Reshaping an antibody Fv against a clostridial DUF3888 protein

Our target is a DUF3888 domain-containing protein from Clostridium, or possibly one domain of it.

Here is its sequence: MMLLRPTIQQGVDDYYKRYFTETPGVGSGPVEILDIRKDSNGGYDITVNVLPYYGPHNSVGKDQMLLYVTENSTEIKSFQHLESYEIYGSYQDYIIQWPPS

And here is our starting Fv: VH: QVQLVQSGGEVKKPGASVKVSCKASGYISDRTYLSWVRQAPGQGLEWMGWIILKRGVANYEQKFQGRVTMTTDTSTGTAYMELRSLTSDDTAVYYCARRAYDEYSDDLISVLDVWGQGTTVTVSS VL: DIQLTQSPDSLAVSLGERATINCKSSQSLYNSNEQINELAWYQQKPGQPPKLLIYWASTRQSGVPDRFSGSGSGTDFTLTISSLQAEDVAVYYCQQLLGLPRTFGGGTKVDIK

Here is the predicted structure of the unmutated complex.
């Protein structure tokens, strides 16, 4: 799990940079593994859900990623934004526009 | 210390536009937000929106959407607010104000801790 | 929009006496994620821009005299000037920072009796 977090954070950053002035973090936050499958080439397809956040626990959304993992690499094959959550207070100043639902 | 110096007062006719400038001096970062707040004579304060000085990204209050444009000139550290299709209801003092930011804690605080001197805009026929 | 109602609209207080200004919000300003009340107080002297006094309901801005204090939570907030001075003659505004748009109270004018 720790080895996947930089790639997961990259996916979150790439998606949210057009919507928020500062992209939310994945950090030590929840990552849910939904599926792991070995492909015919010896790599692994890993499906995860993540809850990117600001501050201690101000989650902004729920996002799903398909990761392809080999001995030498980790890449994001797909990204899907599932839900947007309401943001309160000073973190509202990060919002340029909301992602489409 | 950050200081905000605004352009001088203006008299406009209904239907015209006004463009107010706000020059920031002192420390400016990628997180420097300038908000615009107006105050009609004898009235309270009305928030209009903000712009990020170095990025030119703005967010407008819905009441002003379509009539206001906020821009920046990063080379001079100046923000601009243009209000179009003026009516007498737009007669007010227009302030720019900096959103507070604590560099050491990296805390985001939405209060307005530094204010420009204000720009009086009078709309009369 | 979150509406703020200040009371009284104006008050006159003798020098050295306590001035109390109330601000009531149409909904709670408590941000449970940050464990703070998103309420600020500003002072505006005649002919001057507003000046920040208090944020997070009770935190005094640097350089603001100790006679200014903020209290309250949820929907009900108070600005107190413990011993009114001549330079405190001003209009005082509350501002909520929980929701967009950022809204201000209607103001409370403080005069010397």
């Amino acid at each position: 799990m720790m080895l996947l977090r930089p790639t997961i954070q990259q996916g979150v950053d790439d998606y949210y940079k057009r919507y928020f002035t500062e992209t939310p973090g994945v950090g030590s936050g929840p990552v849910e593994i939904l599926d792991i499958r070995k492909d015919s080439n010896g790599g692994y397809d890993i499906t995860v859900n993540v809850l990117p956040y600001y501050g201690p626990h101000n989650s902004v959304g729920k996002d799903q990623m398909l990761l392809y993992v080999t001995e030498n690499s980790t890449e994001i094959k797909s990204f899907q934004h599932l839900e947007s959550y309401e943001i309160y207070g000073s973190y509202q100043d990060y919002i340029i526009q909301w992602p489409p639902s | 210390q950050v200081q905000l110096v605004q352009s001088g007062g203006e008299v406009k006719k209904p239907g015209a536009s006004v463009k107010v400038s706000c020059k920031a001096s002192g420390y400016i970062s990628d997180r420097t937000y300038l908000s615009w707040v107006r105050q009609a004579p004898g009235q309270g304060l009305e928030w209009m929106g903000w712009i990020i000085l170095k990025r030119g990204v703005a967010n407008y209050e819905q009441k002003f959407q379509g009539r206001v444009t906020m821009t920046t000139d990063t080379s001079t550290g100046t923000a601009y607010m243009e209000l179009r299709s003026l009516t007498s209801d737009d007669t007010a003092v227009y302030y720019c104000a900096r959103r507070a930011y604590d560099e050491y804690s990296d805390d985001l605080i939405s209060v307005l801790d530094v204010w420009g001197q204000g720009t009086t805009v009078t709309v009369s026929s | 929009d979150i509406q703020l109602t200040q009371s009284p609209d104006s008050l006159a207080v003798s020098l050295g006496e306590r001035a109390t200004i109330n601000c009531k919000s149409s909904q709670s300003l408590y941000n449970s994620n940050e464990q703070i009340n998103e309420l600020a107080w500003y002072q505006q002297k005649p002919g001057q821009p507003p000046k920040l006094l208090i944020y997070w309901a009770s935190t005094r801005q640097s350089g603001v005299p100790d006679r200014f204090s903020g209290s309250g939570s949820g929907t009900d907030f108070t600005l107190t000037i413990s011993s009114l001075q001549a330079e405190d003659v001003a209009v005082y505004y509350c501002q909520q920072l929980l929701g967009l748009p950022r809204t201000f109270g209607g103001g409370t004018k403080v005069d010397i009796k």

The site combines a helical stretch, Ser90 to Tyr94, with loop residues including Thr21, Glu22, Pro56, Asn58, Tyr88, Gly89, Ile95 and Ile96. Binder residues carry a VH or VL label, and unlabelled residues are the target's. Numbering is sequential along each chain. All the structures and binding outcomes here come from computation, and none has been measured. We compare each variant with the parent, the best design so far.

1. We begin with VH R31E and VL L98I, a variant predicted to bind worse. In the parent, VH Arg31 forms a salt bridge with Glu22, while VL Leu98 rests on Tyr88 and hydrogen-bonds to Gly89, backbone to backbone. The variant has no reliable pose. Repulsion between glutamates is plausible, but either mutation could be responsible.

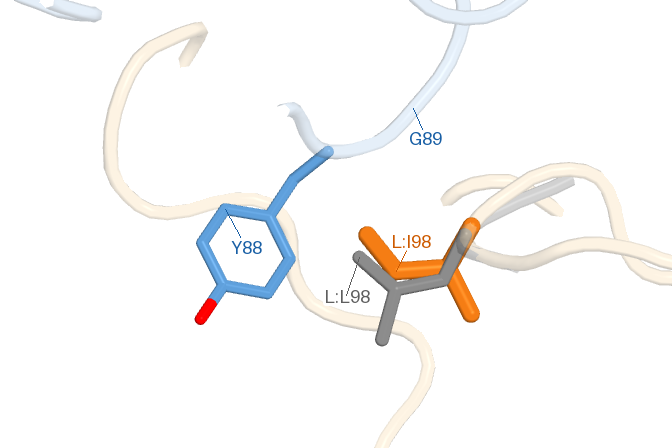
VL L98I near Tyr88 and Gly89, with the old side chain gray, the new one orange and target residues blue. Only one of the repeated predictions is pictured each time, with dashes for its possible hydrogen bonds; the text counts only contacts that most of the models share.

2. Combining VH R31N with VL E34L, L98M and G99Q is predicted to impair binding. Neutral asparagine cannot keep the Glu22 salt bridge, and the VL mutations alter residues beside Pro56, Tyr88 and Gln92. The pose is uncertain, and we cannot apportion the loss.

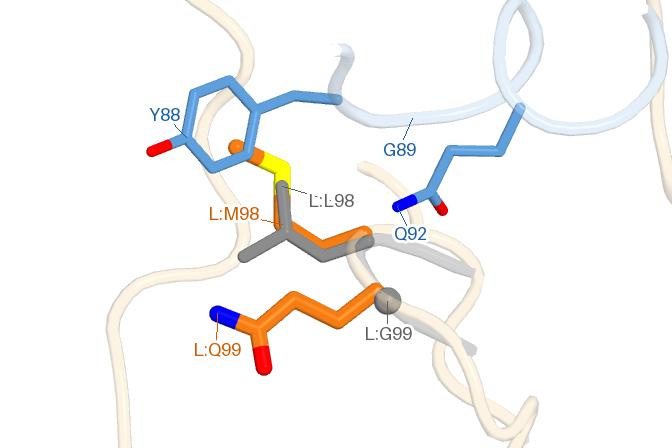
VL L98M and G99Q near Tyr88, Gly89 and Gln92.

3. VL R102S is expected to be a far weaker binder. This CDR-L3 arginine hydrogen-bonds to Gln92 and the Gly89 backbone and pairs with Asp93. Serine has neither its reach nor its charge, which probably explains why no convincing pose remains.

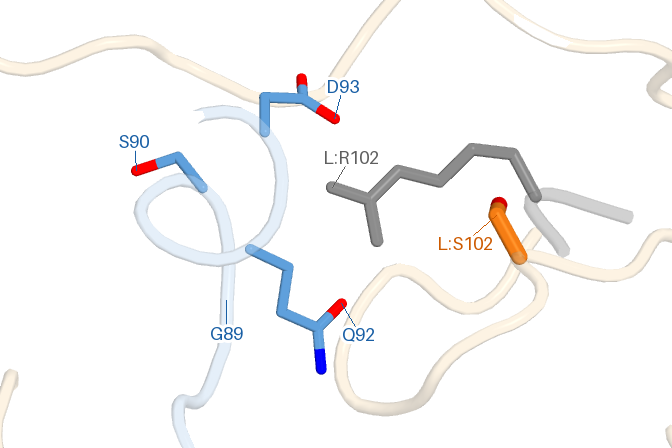
VL R102S near Gly89, Ser90, Gln92 and Asp93.

4. With VL G99V, predicted binding is about unchanged. Glycine only grazes Gln92, whereas valine packs against Tyr88. VL Glu38 also meets Gly89, and the VL Leu100 backbone bonds to Gln92 as VL Arg102 lets go of it. Gains and losses may cancel, and we keep the parent.

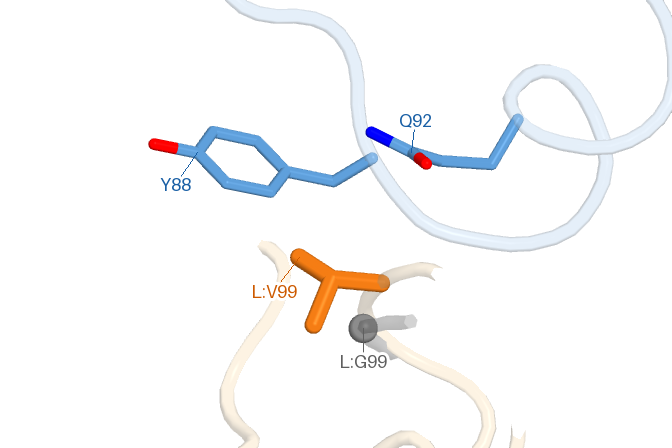
VL G99V near Tyr88 and Gln92.

5. VH Y33L with VL L98T is far inferior by the score. VH Tyr33 lies against Asp93 and hydrogen-bonds to its backbone and to Thr21, bonds a leucine side chain cannot make. Threonine offers Tyr88 less nonpolar surface. Either could matter, and no dependable pose tells us which.

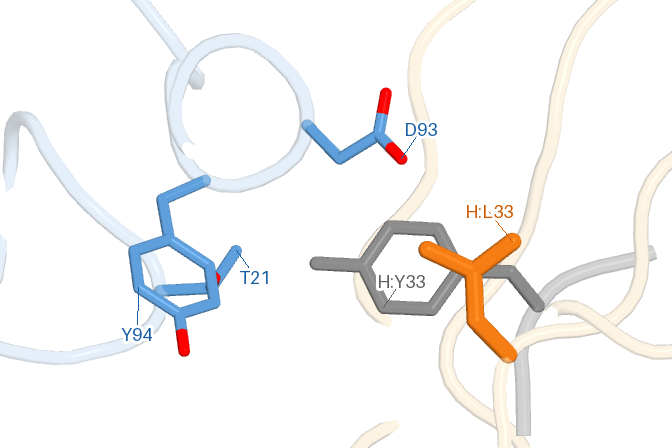
VH Y33L near Thr21, Asp93 and Tyr94.

6. VH W50Y plus VH L108M is predicted to destabilize the complex. VH Trp50 only brushes Thr21, Asp93 and Ile95, while VH Leu108, in CDR-H3, sits against Ser90, Asp93 and Tyr94. An added hydroxyl or a more flexible chain may fit poorly, but the pose is too uncertain to say.

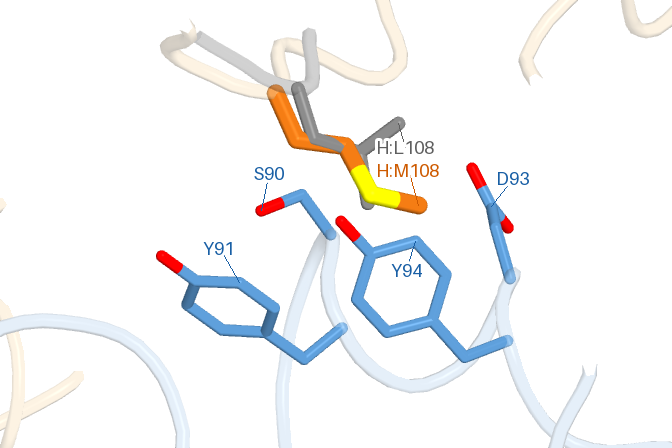
VH L108M near Ser90, Tyr91, Asp93 and Tyr94.

7. VH W50N alone is predicted to bind worse, with no settled pose. Tryptophan's light contacts hardly explain that. Perhaps this CDR-H2 position needs a large, mostly nonpolar side chain to support its neighbours.

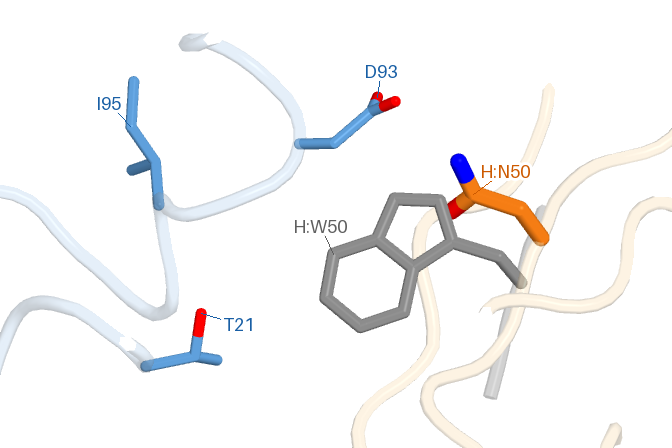
VH W50N near Thr21, Asp93 and Ile95.

8. VH L108I with VL G99L is predicted to improve binding. Isoleucine still packs on Ser90 and Tyr94, though it gives up Asp93 and the backbone bond to Ser90. Leucine reaches both Tyr88 and Gln92, and the surrounding VL contacts shift as they did with valine. Better nonpolar fit may be the reason, though neither mutation is isolated. Both enter the parent.

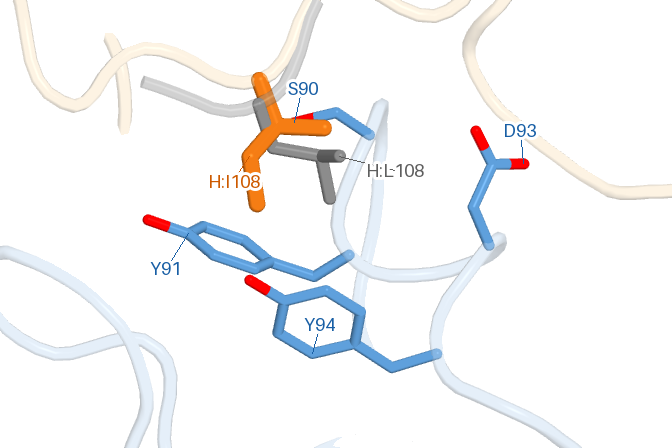
VH L108I near Ser90, Tyr91, Asp93 and Tyr94.

9. VH W50F is expected to be a stronger binder. Phenylalanine packs on Asp93, as tryptophan does in the current parent. VH Val57 gains Thr21, but VH Arg31 loses its salt bridge and VH Tyr33 its hydrogen bonds, so the contacts do not explain the gain. A compact, wholly nonpolar ring may simply fit best. We carry it forward.

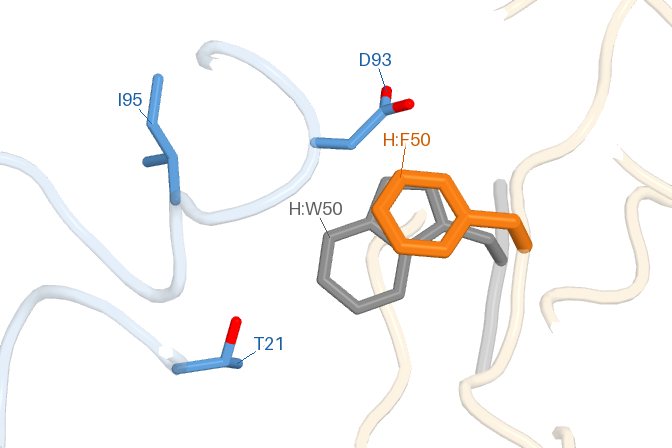
VH W50F near Thr21, Asp93 and Ile95.

10. VH N59D with VL L100V is predicted to bind far worse. Valine preserves leucine's packing and backbone bond with Gln92, but aspartate loses asparagine's hydrogen bond to the Ile95 backbone. Suspicion therefore falls on the aspartate, perhaps for bringing negative charge to an already acidic site.

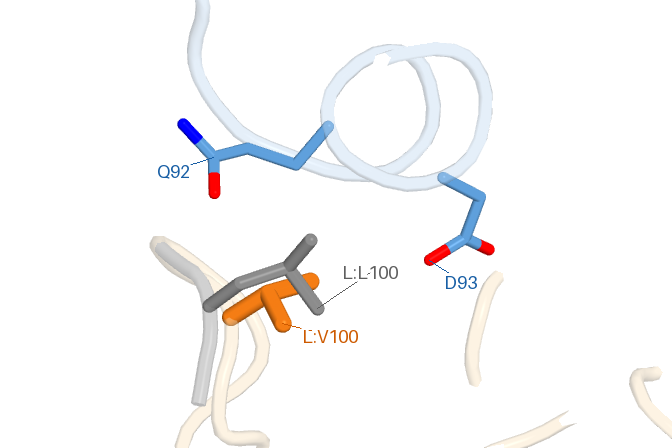
VL L100V near Gln92 and Asp93.

11. VL L100R by itself is inferior by the score. Arginine still lies against Gln92, but the backbone bond passes to VL Leu98, and VL Leu99 loses touch with Gln92. The new charge finds no acidic partner, which may outweigh the packing gained by VH Ser110 on Ser90.

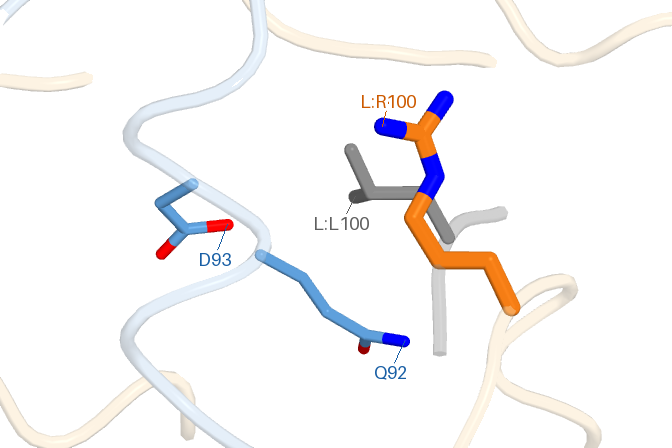
VL L100R near Gln92 and Asp93.

12. VH R99I and Y101R, together with VL L98F and L100R, are predicted to stabilize the complex. VH position 99 gives up its salt bridge to Asp93 and leaves the interface. VL Arg100 now pairs with Asp93 and bonds to the Ile95 backbone, which VH Asn59 releases, while keeping leucine's hold on Gln92. VH Arg101 reaches Glu22 and Tyr94, where tyrosine had no lasting contact, and VH Arg31 regains Glu22. VL Phe98 retains the Tyr88 and Gly89 contacts. Removing one arginine may free Asp93 for another, but the credit belongs to the set, which we keep whole.

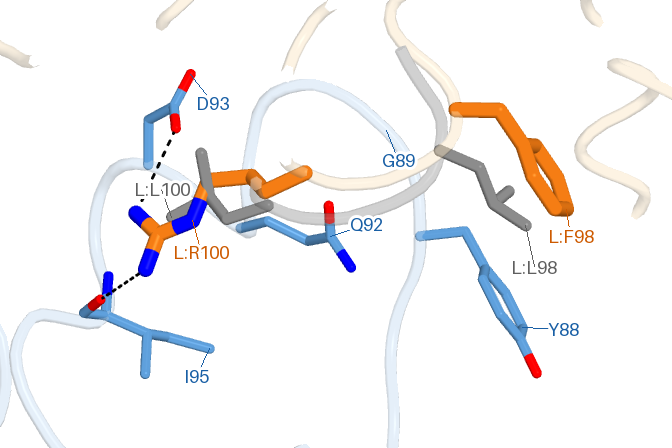
VL L100R and L98F near Tyr88, Gly89, Gln92, Asp93 and Ile95.

13. VH I108D with VL R100M is predicted to impair binding severely. Aspartate puts a charge where isoleucine packs against Ser90, Tyr91 and Tyr94, and methionine cannot pair with Asp93. Both changes look costly, though no trustworthy pose emerges.

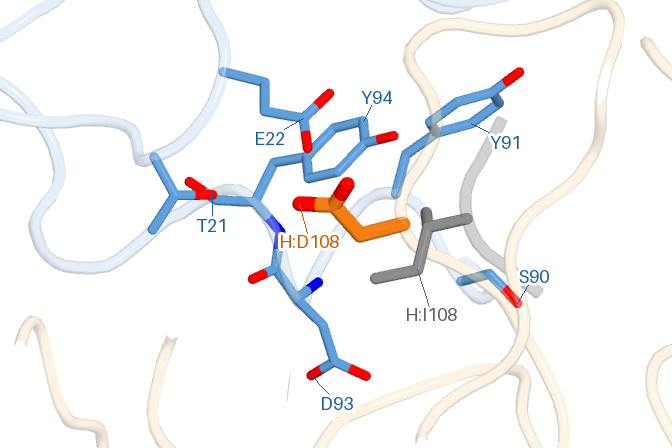
VH I108D laid onto the parent's pose, near Ser90, Tyr91, Asp93 and Tyr94.

14. VH R31Y and N59R with VL R100M and R102T give what is expected to be a much weaker binder. Arginines facing Glu22 and Asp93 disappear, and a new one replaces the asparagine lying against nonpolar Ile96. The pose is unresolved, but lost charge pairing is a likely contributor.

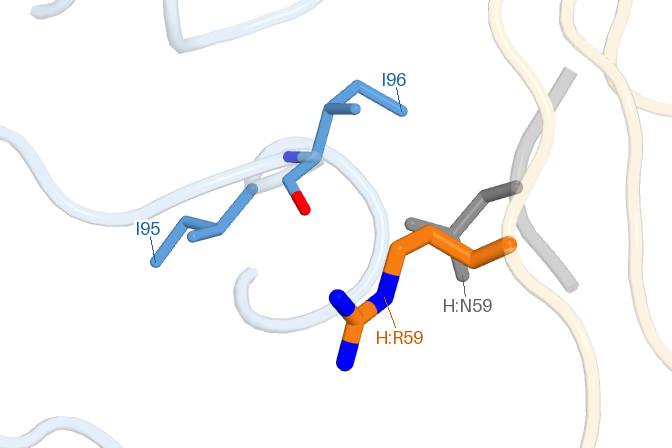
VH N59R laid onto the parent's pose, near Ile95 and Ile96.

15. VH R55W and R101Y with VL E34D and F98M are predicted to destabilize the complex greatly. The VH mutations remove arginines that bond to the Thr21 backbone, Glu22 and Tyr94. In VL, aspartate has less reach toward Pro56 and Asn58, and methionine offers Tyr88 no ring. Without a credible pose, we cannot rank these causes.

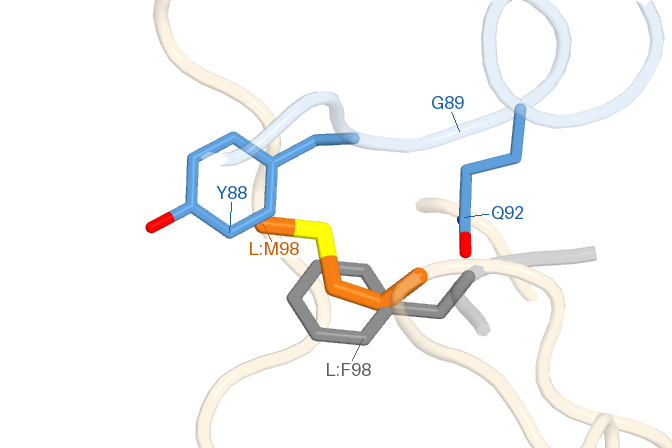
VL F98M near Tyr88, Gly89 and Gln92.

16. VH R101Q with VL L99Q is about level by the score. The VH glutamine drops arginine's contacts with Glu22 and Tyr94, and the VL glutamine only skims the Tyr88 that leucine packs against. However, VH Arg55 picks up Glu22 and VH Asp107 bonds to Tyr94, so neighbours may compensate. The parent stays.

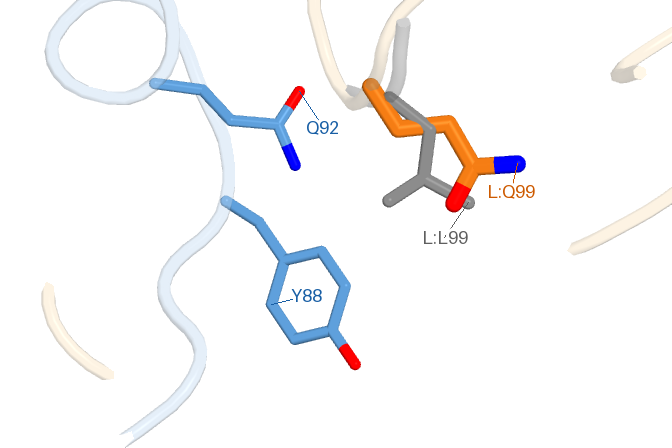
VL L99Q near Tyr88 and Gln92.

Our best design is variant 12, predicted to bind far better than the start. It carries VH W50F, R99I, Y101R and L108I, and VL L98F, G99L and L100R.

Its sequence is: VH: QVQLVQSGGEVKKPGASVKVSCKASGYISDRTYLSWVRQAPGQGLEWMGFIILKRGVANYEQKFQGRVTMTTDTSTGTAYMELRSLTSDDTAVYYCARIARDEYSDDIISVLDVWGQGTTVTVSS VL: DIQLTQSPDSLAVSLGERATINCKSSQSLYNSNEQINELAWYQQKPGQPPKLLIYWASTRQSGVPDRFSGSGSGTDFTLTISSLQAEDVAVYYCQQLFLRPRTFGGGTKVDIK

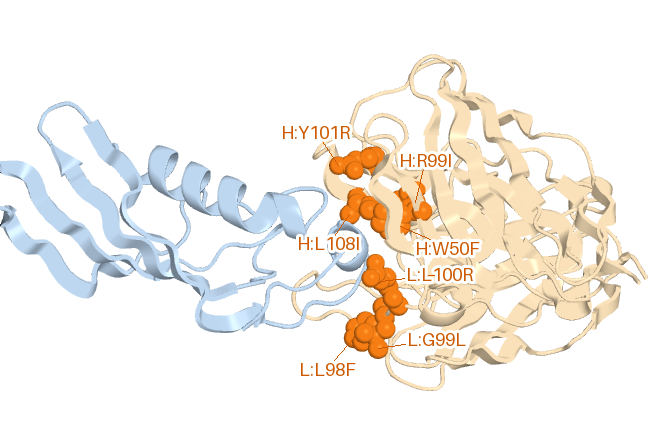
The final complex, with the target pale blue, the binder pale orange and side chains that differ from the start as orange spheres.

So what does this target want? The predictions favor well-placed positive charge at its acids. Asp93 takes VL Arg102, the best-supported anchor, and VL Arg100, which is favored only alongside its companion mutations. Glu22 takes VH Arg31 and VH Arg101, although the latter appears replaceable. VH Tyr33 and VH Arg55 supply hydrogen bonds to Thr21.

Around these, the predictions favor nonpolar packing: phenylalanine at VH 50, isoleucine at VH 108 against Ser90, Tyr91 and Tyr94, and a large hydrophobic residue at VL 98 against Tyr88. VL 99 is more forgiving. They argue against shortening VL Arg102 or putting a small polar residue at VH 50 and, with less certainty because those mutations come in combinations, against acids at VH 31, 59 or 108.